Biochemist: What surface of the phage tail assembly protein does this antibody Fv cover? Here are the sequences.

Target: MAQVYKLKKPITFEGKEVSELTLDFESLTGQDLITAERQYVRSVPGNEMANLKELMKEMQVYIAALAAKCPPELILSLGLKDAAEVTRLVQVFILGDE

Starting design: VH: EVKLLESGPGLVQPSQTLSLTCTVSGFSLKFHRFSWVRQPPGKGLEWIAAINYRGYKNYNSALKSRLSINRDTSKSQVFLKMNSLQTEDTAIYFCTRESVFDSLDYWGPGTMVTVSS VL: DIQMTQSPPSLSASLGDKVTITCQASQDILKFLAWYQQKPGKAPRQLIRYASPPELGTPSRFSGSGSGRDFSFSISNVASEDIASYYCLQDYSHLTFGAGTKLEIK

The two are predicted to dock like this:
């Protein structure tokens, strides 16, 4: 079941208006996690050594992008409050937390 | 519209330094990775360097000692320098954008660099 | 560095044929492999990411499969517009292209 997140600050990404993200976390699989982790490891030297990579914001950006079926670069371009909320939704989903 | 355009010297002499510029438009340079890829005449594609959105740089290990990649996000430009040019460095040089999940998704038309005395 | 062995180096096909190109990685790269088309005198264009499925906007007659070290790319119902060179690219660790396959229509 997908959830709609309305941006507090709409953006324009590559010439297209973006005012909301549809986050379908339930559609993600273990392969999506591996995809996100590989790109996380590739991005910065030393990331392969990080414990609990799923708590790292860059990992959460990648997972959010997969759930939203959008480029991670779109998530990176969100206003700070929207980026923080979207990545927090990833954390809550993965860890089953509060 | 996403666009990338390479510019460079065309003809250079052996032992000189190559300087290439890629100018981009239609998107924010600061959130993407960029790569330089070259293709010698009649031959295949060879990746040579990349710079990511955080400024981290990666180089083809065979060429690393001669390469430097940089960017200026305020000017929407990515740069490549290659020292100690040899005739084997004659190639079309492409600037290309890398999306995290799509690899190299947009390419410039390429610029020909000929290294000849 | 990861090496990609692409074969065959060239192919000749008739219109409507199905052709297959392979790439083998020197180590396990999971599904981190893409396929590119380069028409003569043009920059490459991405057709497939993550070994499959095709990119949005890529004709359905292009397909890819594989994981680990062995990958294949197929064109069904080959058309004259498919005359090009095709390259695999691994993006597991840095970037490495295969040597390329030139497709000709006879």
């Amino acid at each position: 079941m997908a959830q709609v997140y309305k941006l507090k600050k709409p953006i324009t990404f590559e010439g297209k208006e973006v005012s909301e993200l549809t986050l379908d976390f339930e559609s993600l699989t273990g392969q999506d996690l591996i995809t996100a982790e590989r790109q996380y490891v590739r991005s910065v030297p030393g990331n392969e050594m990080a414990n609990l990579k799923e708590l790292m914001k860059e990992m959460q950006v990648y997972i959010a992008a997969l759930a939203a079926k959008c480029p991670p670069e779109l998530i990176l371009s969100l206003g700070l409050k929207d980026a923080a909320e979207v990545t927090r939704l990833v954390q809550v989903f993965i860890l089953g937390d509060e | 519209e996403v666009k990338l355009l390479e510019s460079g010297p065309g003809l250079v002499q052996p032992s000189q330094t190559l300087s290439l510029t890629c100018t981009v438009s239609g998107f924010s340079l600061k959130f993407h990775r960029f790569s330089w890829v070259r293709q010698p005449p009649g031959k295949g594609l060879e990746w040579i360097a990349a710079i990511n959105y955080r400024g981290y740089k990666n180089y083809n290990s065979a060429l690393k000692s001669r390469l430097s990649i940089n960017r200026d996000t305020s000017k929407s430009q990515v740069f490549l320098k290659m020292n100690s040019l040899q005739t084997e460095d004659t190639a079309i040089y492409f600037c290309t954008r890398e999306s995290v999940f799509d690899s190299l998704d947009y390419w410039g038309p390429g610029t020909m660099v000929t290294v000849s005395s | 560095d990861i090496q990609m062995t692409q074969s065959p180096p060239s192919l000749s096909a008739s219109l409507g044929d199905k052709v297959t190109i392979t790439c083998q990685a020197s180590q396990d790269i999971l599904k981190f492999l893409a396929w590119y088309q380069q028409k003569p005198g043009k920059a490459p264009r991405q057709l497939i990411r993550y070994a499959s499925p095709p990119e949005l906007g890529t004709p359905s007659r292009f397909s890819g499969s594989g994981s680990g070290r062995d990958f294949s790319f197929s064109i069904s119902n080959v058309a004259s517009e498919d005359i090009a060179s095709y390259y695999c690219l691994q993006d597991y660790s840095h970037l490495t292209f295969g040597a390329g396959t030139k497709l000709e229509i006879k």

Structural biologist: A mostly helical face. Numbering runs sequentially along each chain; antibody residues carry VH or VL, and unlabelled residues are the target's. VH Val100 and VH Phe101 of CDR-H3 sit against Gln39, Tyr62 and Pro72. CDR-H1 covers Glu73, Leu76 and Ser77, CDR-H2 reaches Glu58 and the Val44 loop, and VL meets Thr35, Arg38 and Arg42. All structures and binding outcomes here come from computation, not from experiment.

Biochemist: What does VH S99G do?

Structural biologist: It is predicted to bind far worse. This CDR-H3 position only grazes Glu73 with either residue, so the contacts don't explain the drop. Glycine may loosen the loop that positions VH Val100 and VH Phe101.

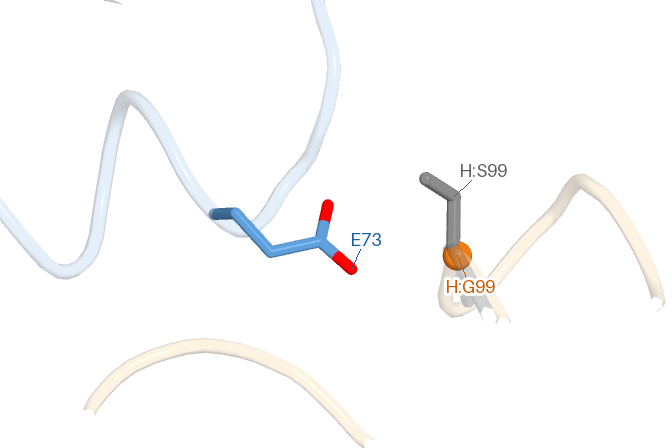
VH S99G near target Glu73, with the old side chain gray, the new one orange and target residues blue. In every panel, a dashed line is a polar contact in that particular model; a bond that most other predictions lack is treated as absent in the text.

Biochemist: And VL K31I + VL D91E?

Structural biologist: Predicted binding is about the same, so the starting design remains the running best. In CDR-L1, isoleucine reaches Gln31, where lysine has no steady partner. In CDR-L3, glutamate keeps aspartate's backbone hydrogen bond to Arg42. Hydrogen bonds also appear from VH Ser99 to Glu73 and from VL Tyr92 to Arg38, without a net benefit.

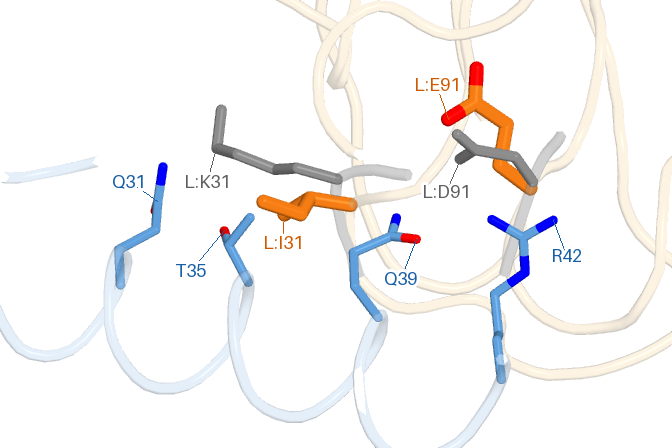
VL K31I + VL D91E with target Gln31, Thr35, Gln39 and Arg42.

Biochemist: How about VH R33E + VH V100T?

Structural biologist: The modelled interface deteriorates sharply. Originally, VH Arg33 in CDR-H1 hydrogen-bonds to Gln39, while VH Val100 nestles against Gln39, Tyr62 and Pro72. Glutamate might seem a better neighbour for the positive Arg42, but the variant cannot be placed reliably, so its contacts are unknown and neither mutation can be singled out.

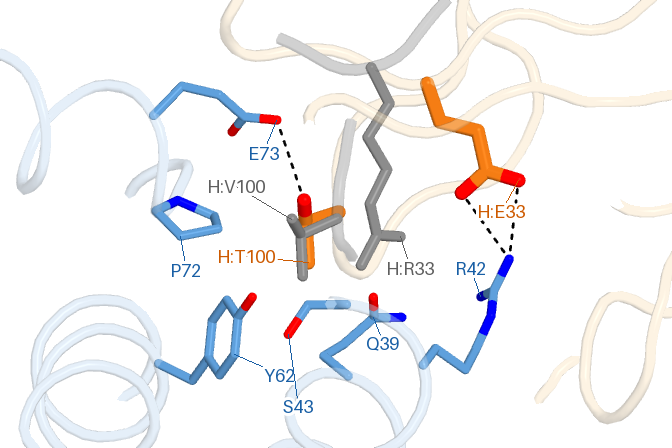
VH R33E + VH V100T with target Gln39, Arg42, Tyr62 and Pro72.

Biochemist: What comes of VL F32Y + VL Y92E?

Structural biologist: The pair is predicted to bind worse. The CDR-L1 tyrosine keeps phenylalanine's contacts with Thr35 and Arg38 and adds a hydrogen bond to Thr35. VL Glu92 forms a salt bridge with Arg38, and its backbone bonds to Arg42 instead of Arg38. However, VH Arg33 loses its bond to Gln39 and VL Tyr50 leaves Thr35, which may outweigh those gains.

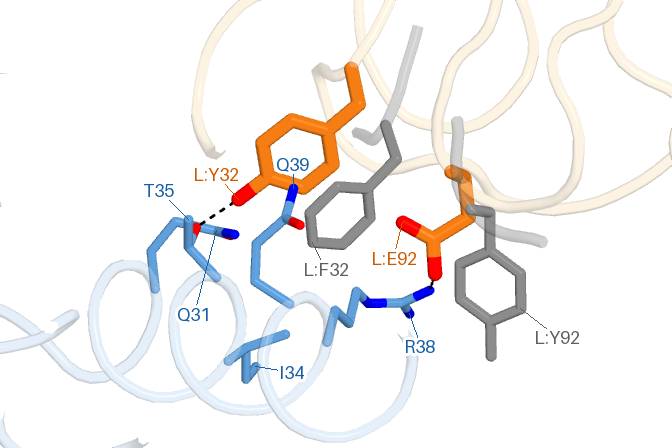
VL F32Y + VL Y92E with target Ile34, Thr35, Arg38 and Gln39.

Biochemist: And VH V100P?

Structural biologist: The modelled interface holds about level. Proline retains valine's packing against Gln39, Tyr62 and Pro72 and the backbone bond to Gln39. Lacking an amide hydrogen, it loses the bond to Glu73, apparently at little net cost. Valine stays.

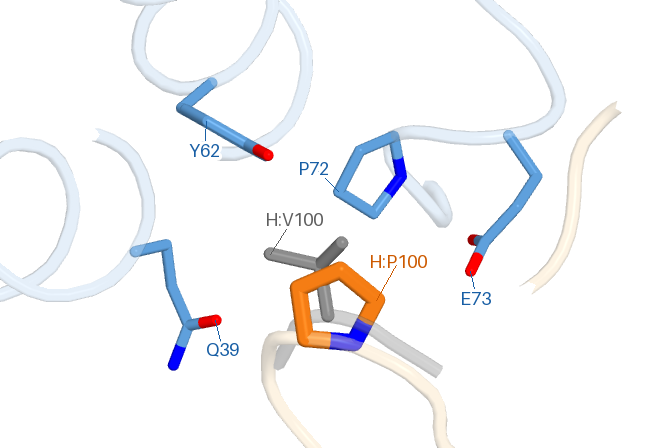
VH V100P with target Gln39, Tyr62, Pro72 and Glu73.

Biochemist: What about VH F31R, in CDR-H1?

Structural biologist: That is predicted to bind worse. Arginine still lies against Leu76 and Ser77 and adds a hydrogen bond to the Leu76 backbone. An aromatic ring probably suits the nonpolar leucine better than a flexible, charged chain does.

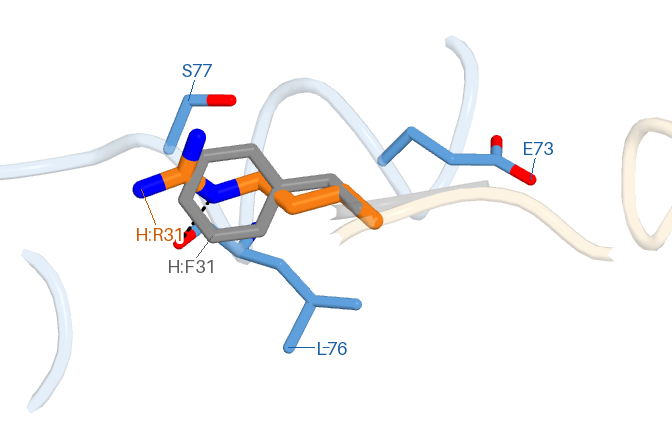
VH F31R with target Glu73, Leu76 and Ser77.

Biochemist: How does VH S99Y fare?

Structural biologist: The modelled interface deteriorates. Where serine merely brushes Glu73, tyrosine rests against Pro71 and Glu73 and hydrogen-bonds to Glu14, but VL Tyr50 loses Thr35. Since glycine also fares poorly, serine may matter more for loop shape than for direct contact.

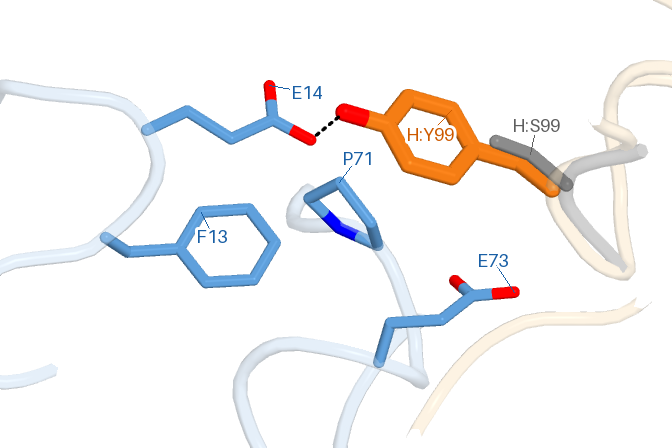
VH S99Y with target Phe13, Glu14, Pro71 and Glu73.

Biochemist: And VH R54T + VH S99G?

Structural biologist: It is predicted to bind far worse, with no trustworthy placement on the target. Threonine removes the CDR-H2 arginine that leans on Val44 and forms a salt bridge with Glu58. But the glycine is very damaging by itself, so threonine's share is unclear.

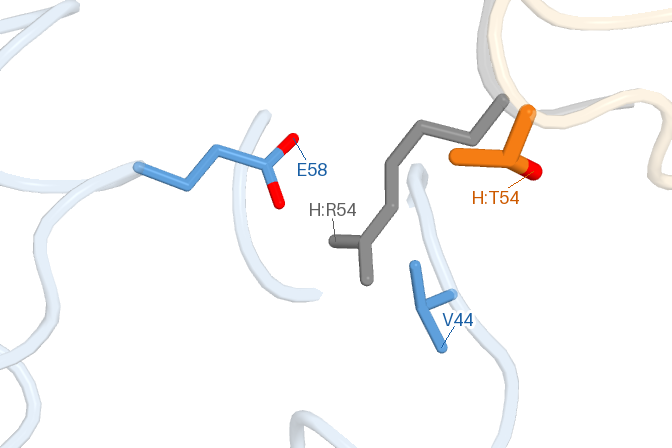
VH R54T with target Val44 and Glu58, the variant superimposed on the earlier design's pose.

Biochemist: What happens with VH Y53N + VL L30D?

Structural biologist: This variant is predicted to bind better and becomes the running best. In CDR-H2, asparagine gives up tyrosine's hydrogen bond to Glu58 and most of its contact with Leu76. In CDR-L1, a leucine that skims Ile34 becomes an aspartate accepting a hydrogen bond from Gln31, and VL Tyr92 gains a bond to Arg38. The polar pairing on the VL side could explain the gain, but neither mutation is seen alone. Both carry forward.

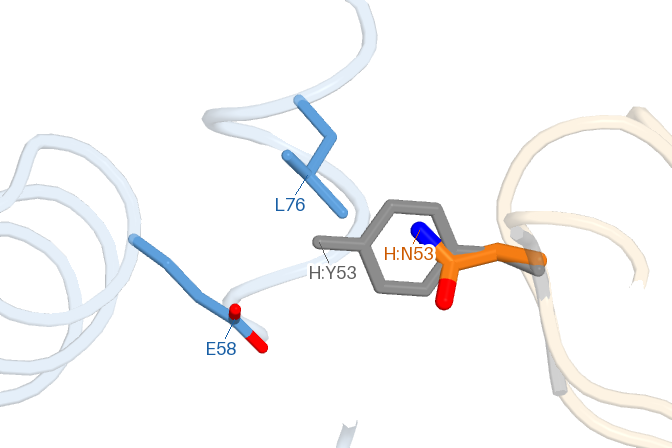
VH Y53N with target Glu58 and Leu76.

Biochemist: On that background, what does VH V100K do?

Structural biologist: The modelled interface deteriorates greatly. Lysine keeps the backbone bonds and hydrogen-bonds to Tyr62, but loses valine's packing against Gln39 and Pro72. Despite new hydrogen bonds elsewhere, VH Arg33 loses its bond to Gln39, VL Phe32 leaves Thr35, and VL Tyr92 drops its added bond to Arg38. A long, charged chain seems to fit this largely nonpolar spot poorly.

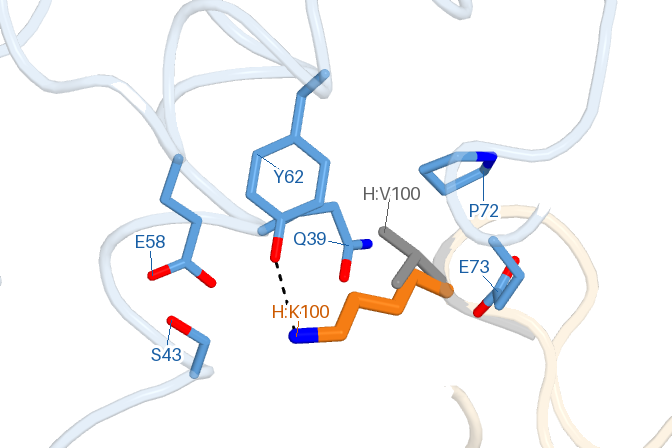
VH V100K with target Gln39, Glu58, Tyr62, Pro72 and Glu73.

Biochemist: And VH V100I + VL Y92E?

Structural biologist: Together they are predicted to bind worse. Isoleucine preserves valine's contacts and also presses against Glu73. Glutamate trades tyrosine's packing and hydrogen bonds with Arg38 for a salt bridge, while VL Phe32 loses Thr35. Both variants containing VL Y92E fall behind, which casts suspicion on it without isolating it.

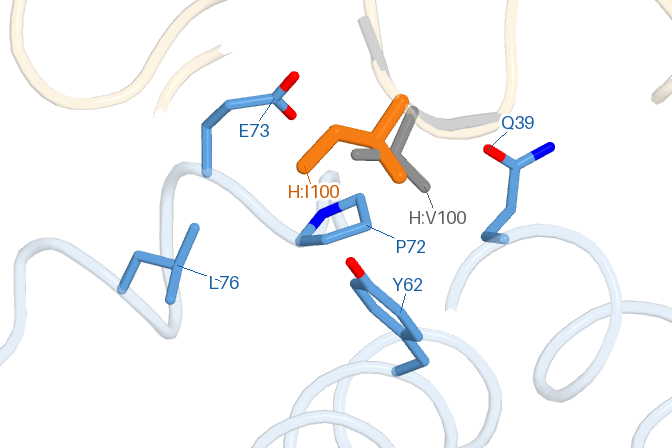
VH V100I with target Gln39, Tyr62, Pro72 and Glu73.

Biochemist: What about VL F32V?

Structural biologist: The modelled interface deteriorates. Valine still touches Arg38 but no longer reaches Thr35, and VL Tyr92 loses its hydrogen bonds to Arg38. A new salt bridge between VL Asp91 and Arg42 doesn't compensate. The larger ring probably spans this stretch of helix and supports its neighbour.

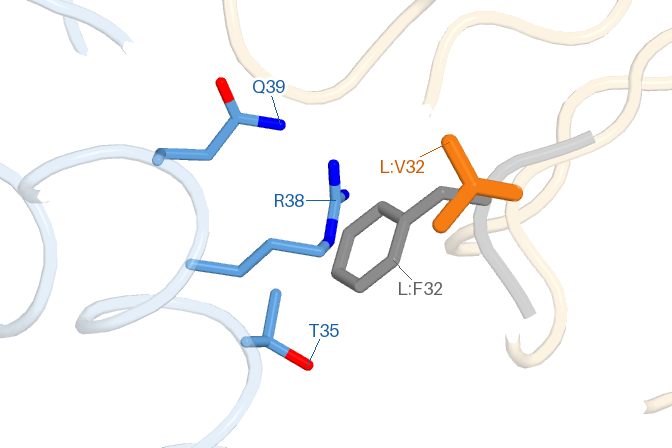
VL F32V with target Thr35, Arg38 and Gln39.

Biochemist: How does VH R54H compare?

Structural biologist: The modelled interface improves, making this the running best. Histidine keeps the Val44 contact and replaces arginine's salt bridge to Glu58 with a hydrogen bond and close packing, although VL Tyr92 loses its added bond to Arg38. A compact polar ring may fit between the valine and glutamate more snugly than arginine does.

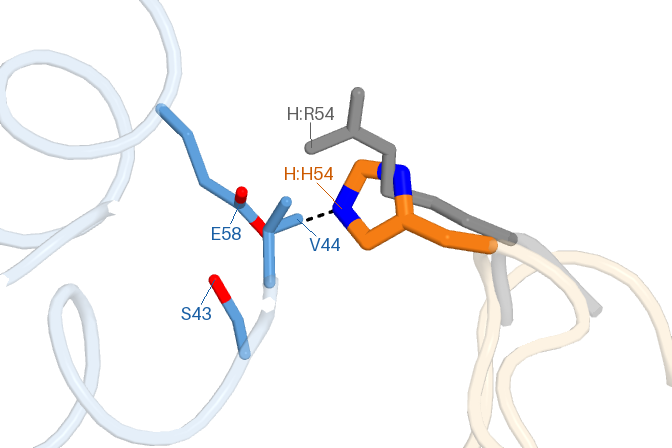
VH R54H with target Ser43, Val44 and Glu58.

Biochemist: From there, what about VH H32Y + VH N53R?

Structural biologist: Predicted binding is essentially unchanged, and neither mutation is kept. In CDR-H1, tyrosine retains histidine's contact with Glu73 and hydrogen-bonds to Glu14. Where asparagine hardly reaches Glu58 or Leu76, arginine pairs with the glutamate, lies against the leucine and bonds to Tyr62. Losses may offset this: VH Arg33 releases Gln39, VH His54 no longer packs against Glu58, and VL Tyr50 leaves Thr35.

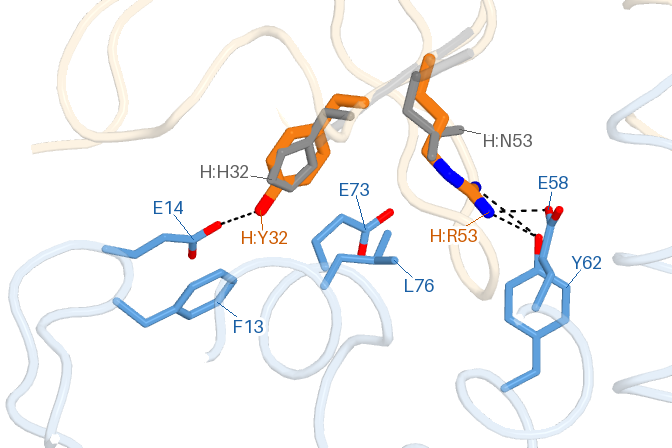
VH H32Y + VH N53R with target Glu14, Glu58, Tyr62, Glu73 and Leu76.

Biochemist: And VH F31S + VH N52T?

Structural biologist: That variant is predicted to bind worse. Serine keeps phenylalanine's contact with Glu73 but uncovers Leu76 and Ser77. In CDR-H2, threonine loses asparagine's hydrogen bond to the Ser43 backbone and only brushes Arg42 and Ser43. Either loss could be responsible, and new contacts from VH Arg33 to Arg42 and the Gln39 backbone don't make up the difference.

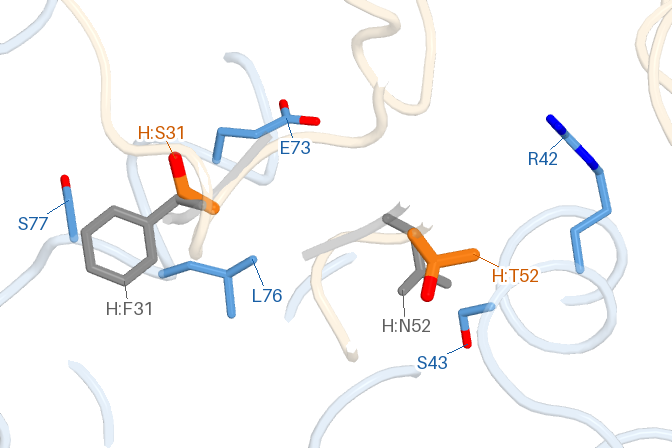
VH F31S + VH N52T with target Arg42, Ser43, Glu73, Leu76 and Ser77.

Biochemist: What does VH V100I do alone?

Structural biologist: The modelled interface is about as good as before, so valine stays. Isoleucine again keeps the same contacts and adds packing against Glu73. That points to VL Y92E as the likely cost in the earlier pair, though the background now differs.

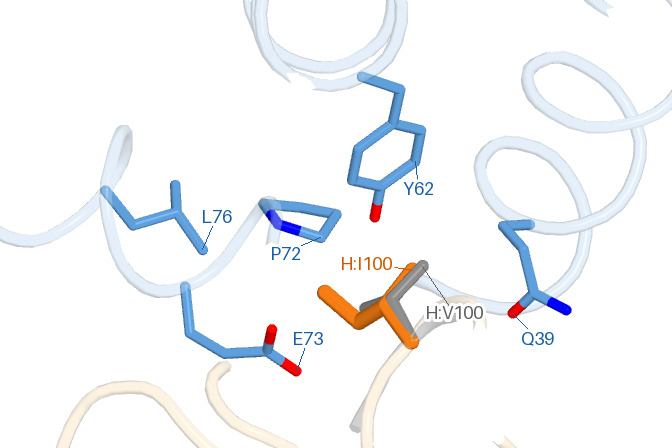
VH V100I with target Gln39, Tyr62, Pro72, Glu73 and Leu76.

Biochemist: Which design is best overall?

Structural biologist: The one carrying VH Y53N + VH R54H + VL L30D. It is predicted to bind far better than the start, and its interface is modelled with confidence.

Its sequence is: VH: EVKLLESGPGLVQPSQTLSLTCTVSGFSLKFHRFSWVRQPPGKGLEWIAAINNHGYKNYNSALKSRLSINRDTSKSQVFLKMNSLQTEDTAIYFCTRESVFDSLDYWGPGTMVTVSS VL: DIQMTQSPPSLSASLGDKVTITCQASQDIDKFLAWYQQKPGKAPRQLIRYASPPELGTPSRFSGSGSGRDFSFSISNVASEDIASYYCLQDYSHLTFGAGTKLEIK

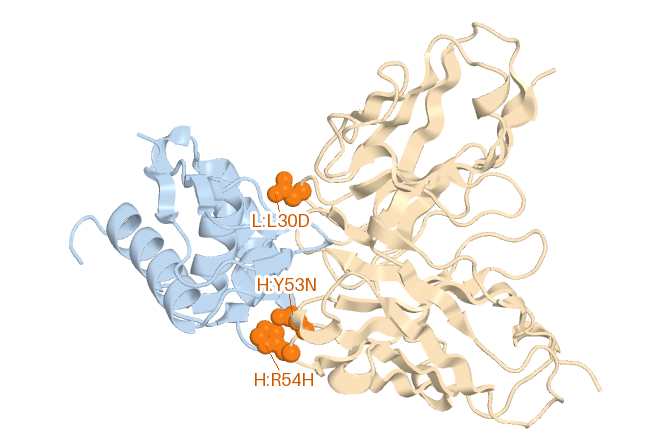
The whole final complex, with the target pale blue, the binder pale orange and side chains that differ from the start as orange spheres.

Biochemist: So what does this target want from a binder?

Structural biologist: The predictions favor a nonpolar centre over Tyr62 and Pro72: valine, isoleucine or proline at VH position 100, beside VH Phe101, with VH Ser99 retained. Around it they favor aromatic rings, with VH Phe31 on Leu76, VL Phe32 across Thr35 and Arg38, and probably VL Tyr92 on Arg38. Histidine is preferred to arginine at VH position 54, against Val44 and Glu58, while VH Asn53 and VL Asp30 are supported only as a pair. Salt bridges from VH Arg97 to Glu14 and VH Glu98 to Arg42 persist, though these positions, like VH Phe101, are never varied.

The predictions argue against glycine or tyrosine at VH position 99, lysine in the centre, and swapping those rings for small or charged residues. An added hydrogen bond or salt bridge is no guarantee of better predicted binding here, especially when existing packing is lost.